The surface this binder covers is one face of the target, built from a helix near the start of its chain, the loop that follows, and a loop running into another helix near the end. The target is a CheY-like chemotaxis protein from Mangrovibacterium; the sequence may be one domain of it. The binder is a 63-residue minibinder made of three helices.

Target sequence: MIVVDSLKILIAEDVESNFLYLNAVLSKIKAEIVWAKNGREAVELFKKHENFDLILMDLQMPEMNGYEATRLIKSINPNIRIIAQTAFAMAEDRAKALEAGCDEYLAKPIRSKDLLNLVEKFMHV
Starting binder: MSPEEEAELAELIAELRELLEPLFPNREDRERFIRWIERRPNVEVIEELIANLKFDAEEEEEQ

Computed backbone of the complex, before any changes:
Amino acid sequence: MIVVDSLKILIAEDVESNFLYLNAVLSKIKAEIVWAKNGREAVELFKKHENFDLILMDLQMPEMNGYEATRLIKSINPNIRIIAQTAFAMAEDRAKALEAGCDEYLAKPIRSKDLLNLVEKFMHV
Amino acid sequence: MSPEEEAELAELIAELRELLEPLFPNREDRERFIRWIERRPNVEVIEELIANLKFDAEEEEEQ
């Protein structure tokens, strides 16, 4: 089997301009992007495709928040890598993200260099 | 769309094209991304995207 150097990334983000920014940044590494506009959609798309390499999960989404979505997705596939995104960078918020099953954590506003470095870290594992 | 909105959109798209160049060095990829945005243009969304890209570019220059 030939391994292609491309990633399939689910981005759970309810704000279109934020999604477009993340999509543009990740296009630099030619990632295949699927957009989930809320936590419920993230879970549904994850179940539908189940071949994602990585999830960028906004923890502060309406309807089903990112913590709930993370728990459900990890219950389906505990090996999936989830990077949390949040505007709240306090130690308590980080602890909640890790407790829900997030593997890494990025505070908003997200810098392209930080995101790409973190994604590259997962690619090498 | 009014002529004024069309002119504003064209200016925003031109600015966006320049800001995307570091992320999309390949012109065809960059134009494909822009065409996708232009299928459902929203000035407010594009303005917010431009703001995000400018913030990111300014952080890199400070190094």

Structures and binding effects here are all computed predictions; nothing has been measured.

On the target, the first helix offers greasy and small residues (L20, A24, V25), the aromatic Y21, and polar or charged ones (E16, S17, N23, S27, K28). The later loop brings P109 and R111, and S112 begins the next helix. The binder's helix 1 and the loop after it lie near A24, V25 and S27. Its helix 2 sets F33 against L20, N23 and A24. Its helix 3 runs from E16 and S17, past Y21, to R111 and S112. The starting design is the first current lead.

### Round 1: V45L

Predicted binding affinity following V45L turns out lower, so the current lead stays. V45, on binder helix 3, packs against target E16 and S17. The leucine's placement is not predicted with confidence, so its new contacts are unknown. Leucine is bulkier than valine, and this spot may have little room to spare.

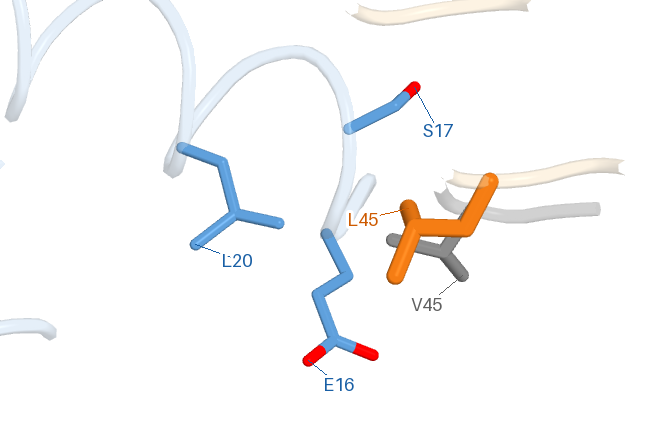
Close-up of V45L on the binder (old side chain gray, new one orange), with target residues E16, S17 and L20 in blue. These views use one predicted model apiece and draw its polar contacts as dashes; the description keeps to bonds found in a majority of the models.

### Round 2: L49E

As for L49E, the binder is predicted to end up binding far worse, and the mutation is dropped. L49 sits mid-helix 3, against target L20 and Y21. The pose with glutamate is uncertain. A likely reason is that a charged side chain is poorly suited to the greasy surroundings that leucine fills.

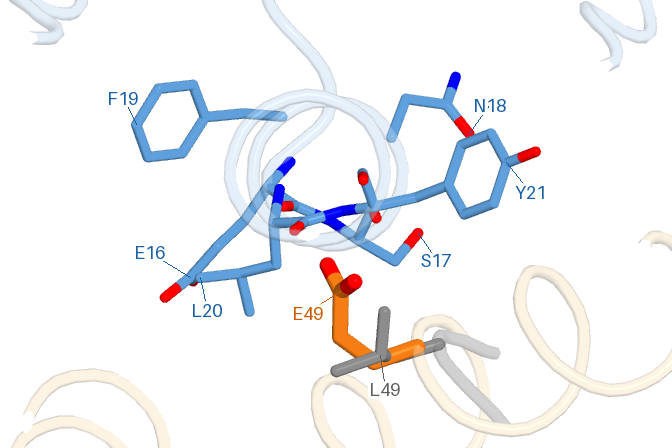
Close-up of L49E, the variant laid onto the earlier design's pose, with target residues E16 to Y21 drawn.

### Round 3: F33L

The F33L variant shows reduced predicted binding to the target, and the current lead is kept. F33, on helix 2, packs its ring against target L20, N23 and A24. Where the leucine settles is unclear. It is still greasy but smaller and not aromatic, so it may cover this patch less fully.

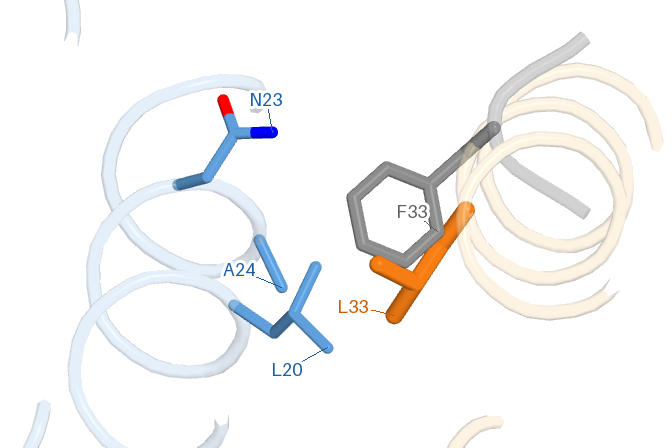
Close-up of F33L, with target residues L20, N23 and A24.

### Round 4: W36R

The W36R variant probably binds more strongly, according to the prediction, and becomes the current lead. W36, one helical turn beyond F33, packs on target L20. R36 gives that up for only light contact with F19 and N23. The contacts therefore don't explain the gain.

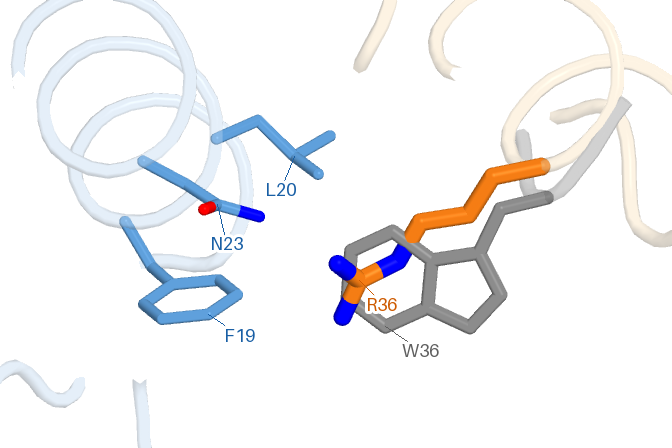
Close-up of W36R, with target residues F19, L20 and N23.

### Round 5: E60Q

Predicted affinity after E60Q stands about level with that of the current lead, which is retained. E60, near the end of helix 3, lightly touches target S112 and K113. Q60 forms a hydrogen bond to S112 instead. That new bond may be offset by the loss of a negative charge near K113.

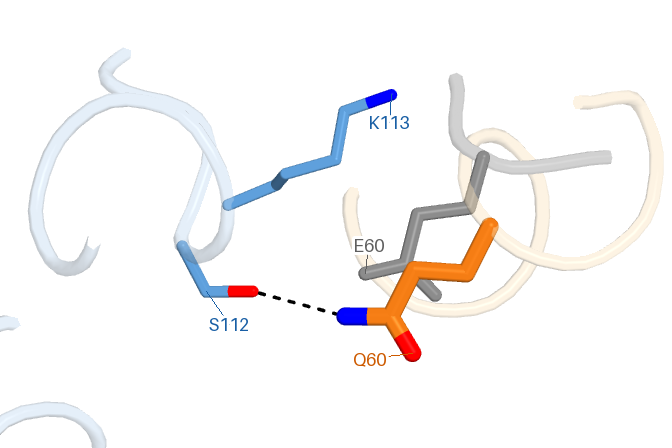
Close-up of E60Q, with target residues S112 and K113.

### Round 6: L23D

Predicted binding affinity following L23D turns out about unchanged, and the mutation is not carried forward. L23, at the end of helix 1, packs on target A24 and V25. D23 keeps A24, loses V25, and gains a salt bridge with K28 plus a hydrogen bond from its own backbone to S27. Elsewhere, binder E48 now packs on S17. The charge pairing may compensate for the lost greasy contact.

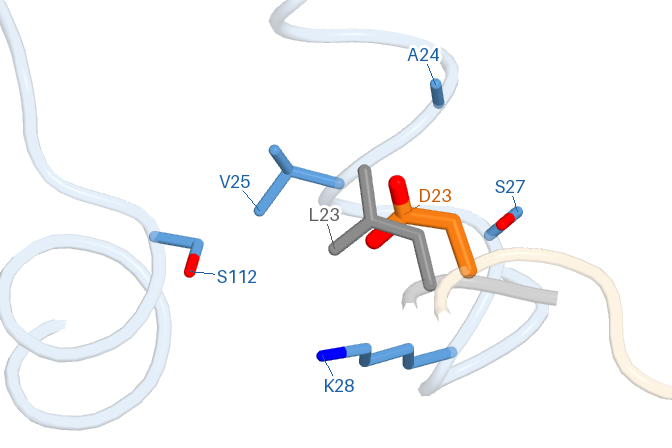
Close-up of L23D, with target residues A24, V25, S27, K28 and S112.

### Round 7: L23Y/F33V/L49I

As for L23Y/F33V/L49I, the binder is predicted to end up binding far worse; the current lead stands. L23 packs on target A24 and V25, F33 on L20, N23 and A24, and L49 on L20 and Y21. None of the three replacements has a trustworthy placement. Valine is much smaller than phenylalanine, which may matter, but three changes at once leave the blame unassigned.

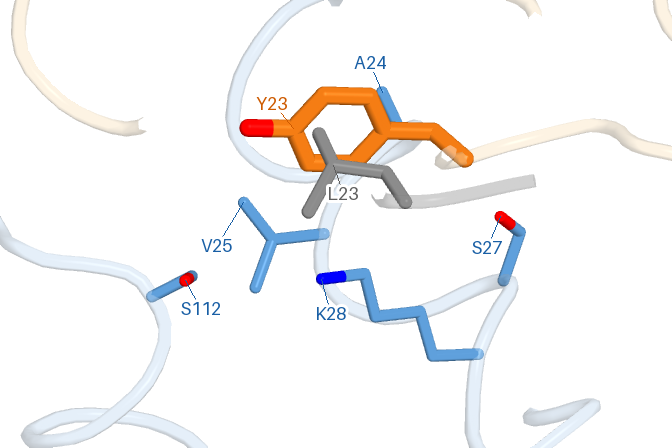
Close-up of L23Y from this triple variant, with target residues A24, V25, S27, K28 and S112.

### Round 8: L20K

The L20K variant shows much reduced predicted binding to the target, and is set aside. This is the binder's own L20, on helix 1, which lightly touches target A24. K20 has no lasting target contact, and its neighbors suffer too: L23 and F24 stop packing on A24, and F24 also leaves S27. Lysine's charge may be unwelcome in this greasy corner.

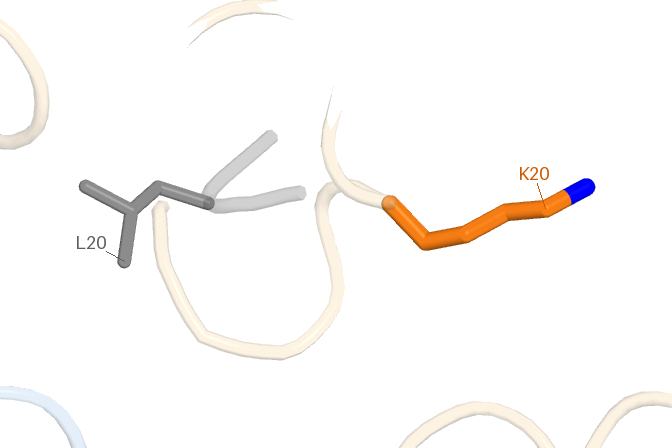
Close-up of L20K, the old binder laid onto the new pose, with no target residue close enough to be drawn.

### Round 9: D29Q/N52Y/Q63Y

The D29Q/N52Y/Q63Y variant probably binds about as strongly in the model, so the current lead remains. Positions 29 and 63 have no steady target contact before or after. N52, on helix 3, packs on target Y21; the larger Y52 packs on N18, Y21 and P109 and hydrogen-bonds to the backbone of I110. Why these extra contacts bring no predicted gain is not evident.

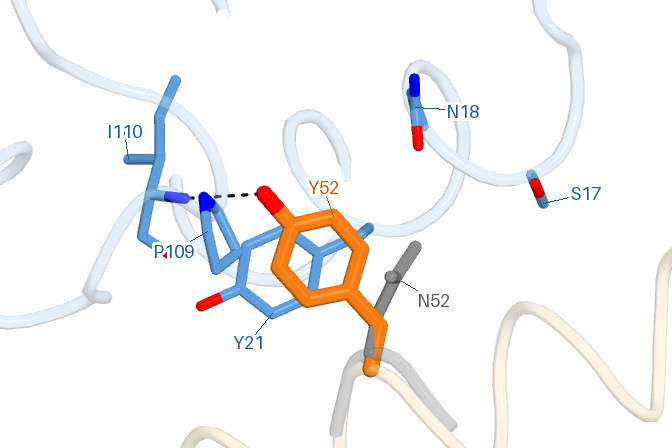
Close-up of N52Y from this triple variant, with target residues S17, N18, Y21, P109 and I110.

### Round 10: F33T/V45S/Q63W

Predicted affinity after F33T/V45S/Q63W stands far below that of the current lead, which is kept. F33 packs on target L20, N23 and A24, and V45 on E16 and S17, while Q63 touches nothing steadily. The variant's contacts can't be read reliably. Two greasy side chains become small polar ones, a plausible cause, though the three effects can't be separated.

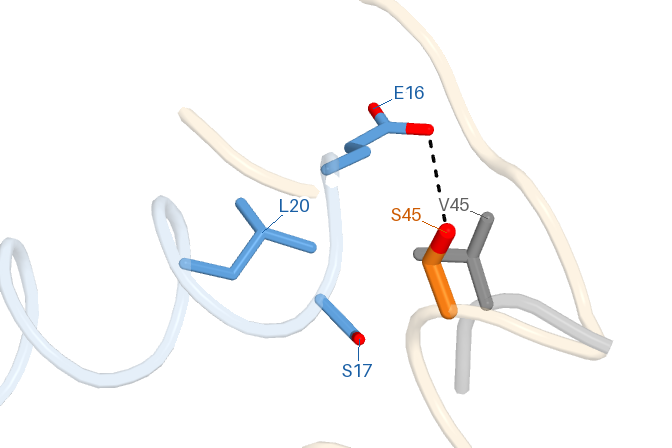
Close-up of V45S from this triple variant, with target residues E16, S17 and L20.

### Round 11: L23M

Predicted binding affinity following L23M turns out about unchanged, and leucine stays in the current lead. M23 packs on target A24 and V25, just as L23 does. Both side chains are greasy and similar in size, which fits the even result.

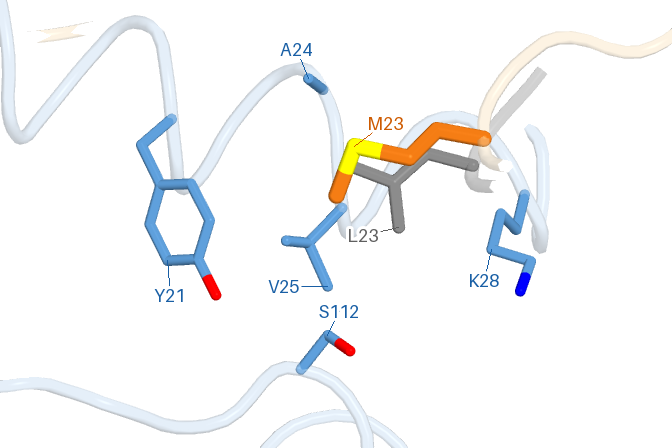
Close-up of L23M, with target residues Y21, A24, V25, K28 and S112.

### Round 12: E60A

As for E60A, the binder is predicted to end up binding about as well as before; E60 is retained. Alanine gives up the light contact with target S112 and K113. Such a slight contact probably contributes little.

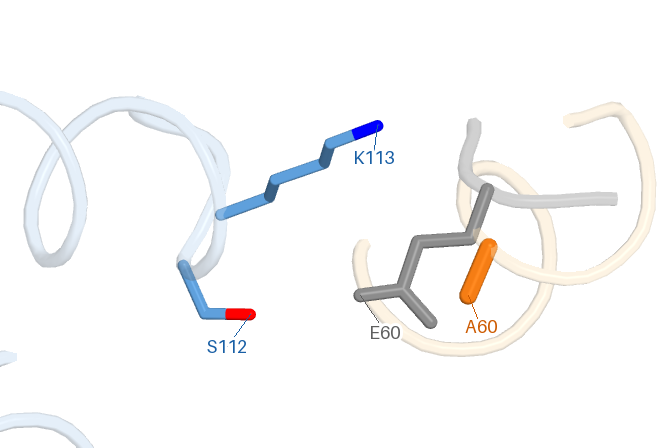
Close-up of E60A, with target residues S112 and K113.

### Round 13: V45K

The V45K variant shows much reduced predicted binding to the target, and the current lead holds. V45 packs on target E16 and S17. Lysine could in principle pair with the negative E16, but its pose is too uncertain to say whether it does. Its length and charge may both be awkward where a compact greasy residue sat.

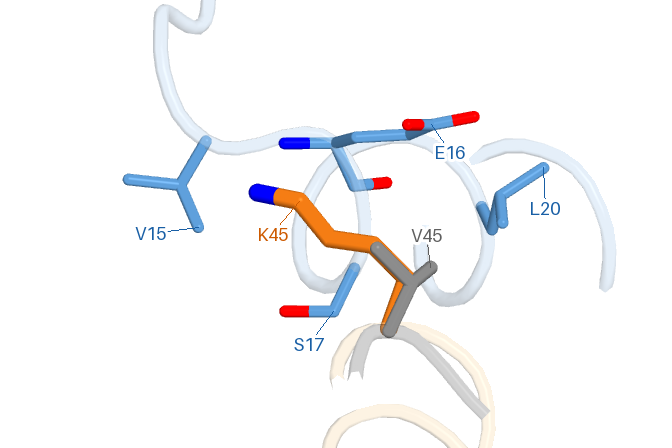
Close-up of V45K, the variant laid onto the earlier design's pose, with target residues V15, E16, S17 and L20.

### Round 14: N52L

The N52L variant probably binds more strongly, by prediction, and becomes the current lead. L52 still packs on target Y21, as N52 does, and binder E48 now packs on S17. Leucine is greasier than asparagine, which may suit the ring of Y21 better.

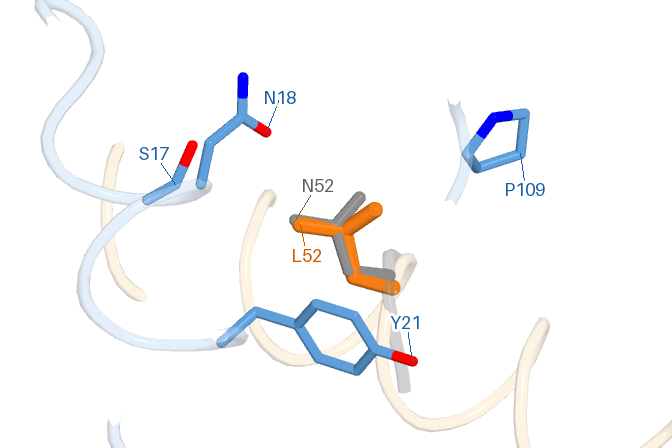
Close-up of N52L, with target residues S17, N18, Y21 and P109.

### Round 15: F24L/F55L/E59A

Predicted affinity after F24L/F55L/E59A stands above that of the current lead, so all three are carried forward. L24 keeps target S27 but loses A24. L55 only grazes P109, where F55 also packed on R111 and hydrogen-bonded to it through its backbone. A59 still packs on R111 without E59's salt bridge. Binder L23 and I37 lose contacts as well, while D29 gains a salt bridge with K30. With more lost than gained, the contacts don't account for the improvement, and no single mutation can claim it.

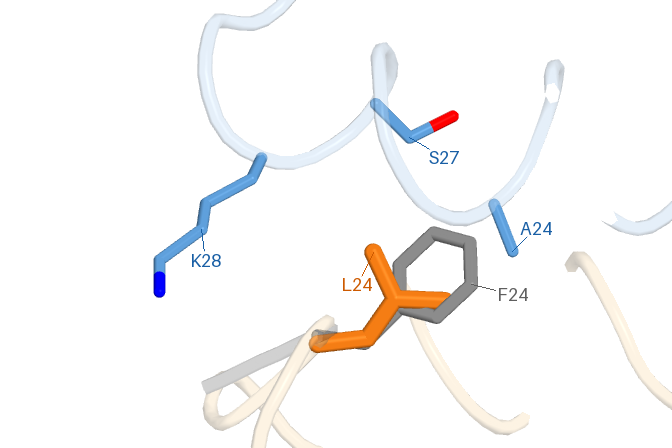
Close-up of F24L from this triple variant, with target residues A24, S27 and K28.

### Round 16: M1L/I37A/D56E

Predicted binding affinity following M1L/I37A/D56E turns out far lower, and the current lead stays. Position 1 touches nothing steadily, and A37 loses a faint contact with target L20. E56 keeps D56's hydrogen bonds to Y21, S112 and the backbone of S112, and adds a salt bridge with R111, but no longer packs on Y21. Glutamate's extra length may disturb a snug fit, though I37A could also be responsible.

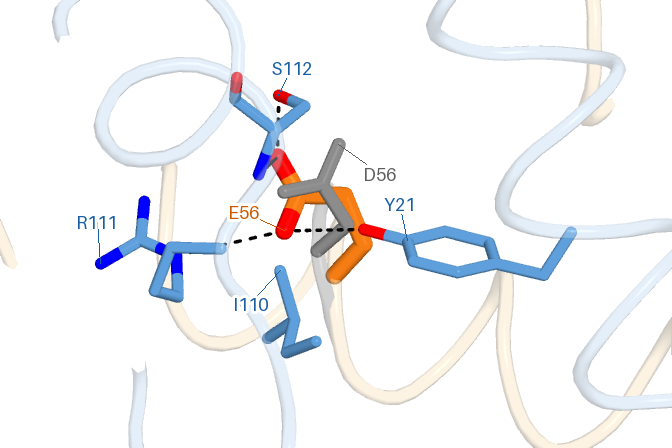
Close-up of D56E from this triple variant, with target residues Y21, I110, R111 and S112.

### Round 17: L24M/V45Y/L53F

As for L24M/V45Y/L53F, the binder is predicted to end up binding far worse, and none of the three is kept. M24 adds target A24 to S27. Y45 holds E16 but trades S17 for L20. F53 adds A24 to Y21, while binder F33 loses N23. Contacts are mostly gained, so they don't explain the drop; added bulk on helix 3 is one possible cause.

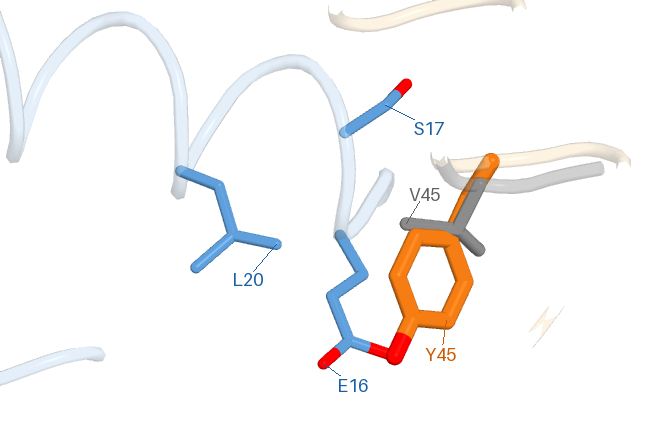
Close-up of V45Y from this triple variant, with target residues E16, S17 and L20.

### Round 18: L23V/E48D/L55F

The L23V/E48D/L55F variant shows about unchanged predicted binding to the target, so the current lead remains. V23 packs on target A24 and V25, where L23 now reaches only V25. The shorter D48 loses E48's hydrogen bond to S17. F55 packs on P109 and R111. Nearby, L24 gains A24 and P25 gains K28, while F33 loses N23. Gains and losses may cancel.

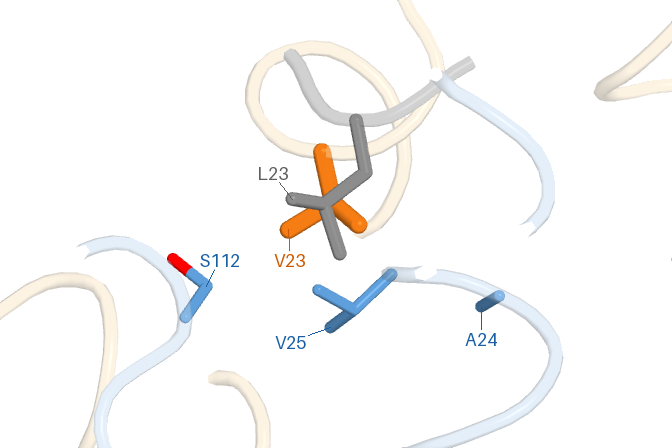
Close-up of L23V from this triple variant, with target residues A24, V25 and S112.

### Round 19: L20H/L52F/L55A

The L20H/L52F/L55A variant probably binds far less strongly, by prediction, and is not adopted. Binder H20 packs on target A24, hydrogen-bonds to its backbone, and hydrogen-bonds to S27. F52 adds N18 to S17 and Y21, A55 loses its faint touch on P109, and F33 no longer packs on L20. A polar residue at 20 may be costly despite its new bonds, but the mutations came together.

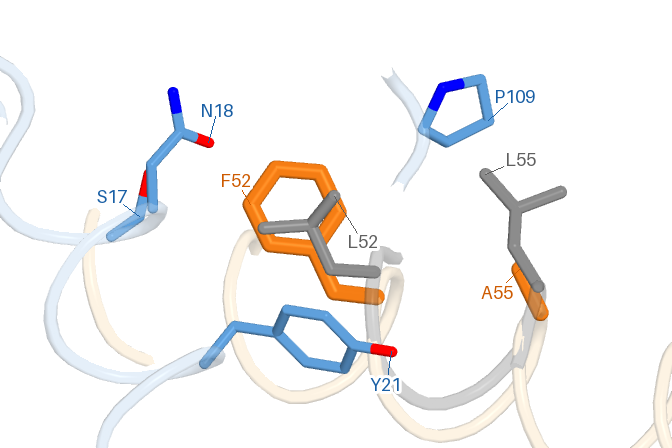
Close-up of L52F and L55A from this triple variant, with target residues S17, N18, Y21 and P109.

### The best design

The overall best is the lead from round 15, which carries W36R, N52L, F24L, F55L and E59A. Its predicted binding is far better than the starting design's.

Final binder: MSPEEEAELAELIAELRELLEPLLPNREDRERFIRRIERRPNVEVIEELIALLKLDAEAEEEQ

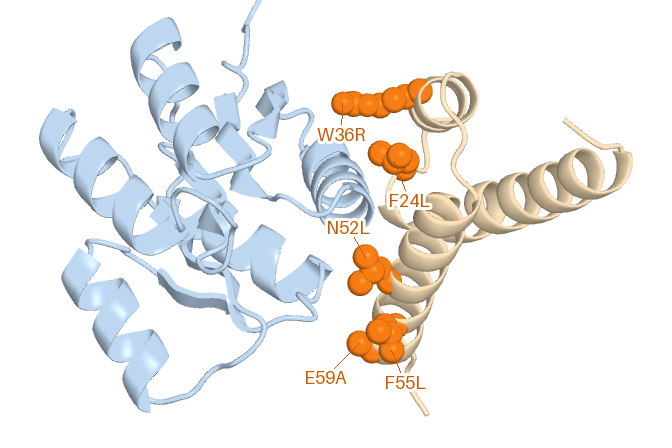
The whole final complex, target pale blue and binder pale orange, with the side chains that differ from the start as orange spheres.

### What this target wants from a binder

The predictions favor a greasy core facing the target's first helix. Phenylalanine at 33 suits the patch formed by L20, N23 and A24: leucine alone is predicted to be worse, and the variants with valine or threonine there also fall, though in company. At 45, beside E16 and S17, keep valine; leucine and lysine each lose on their own, and serine and tyrosine appear only in losing combinations. At 49, against L20 and Y21, keep leucine and avoid negative charge. At 52, leucine is favored over asparagine beside Y21, while larger aromatics have shown no predicted benefit in combinations.

Keep binder position 20 greasy, since lysine is predicted to be very costly. Aspartate at 56 is worth preserving for its hydrogen bonds to Y21 and S112, though the case against glutamate is clouded by its companions.

Other places are forgiving. Position 23 accepts leucine, methionine or aspartate with little predicted change, and position 60 accepts glutamate, glutamine or alanine. Arginine is favored over tryptophan at 36, for reasons the contacts don't show. Leucine at 24 and 55 with alanine at 59 is favored only as a set.

The broader lesson is that adding contacts is not enough. Several variants gain hydrogen bonds, salt bridges or packing without any predicted improvement, so the predictions favor protecting the greasy core before seeking new contacts at the edges.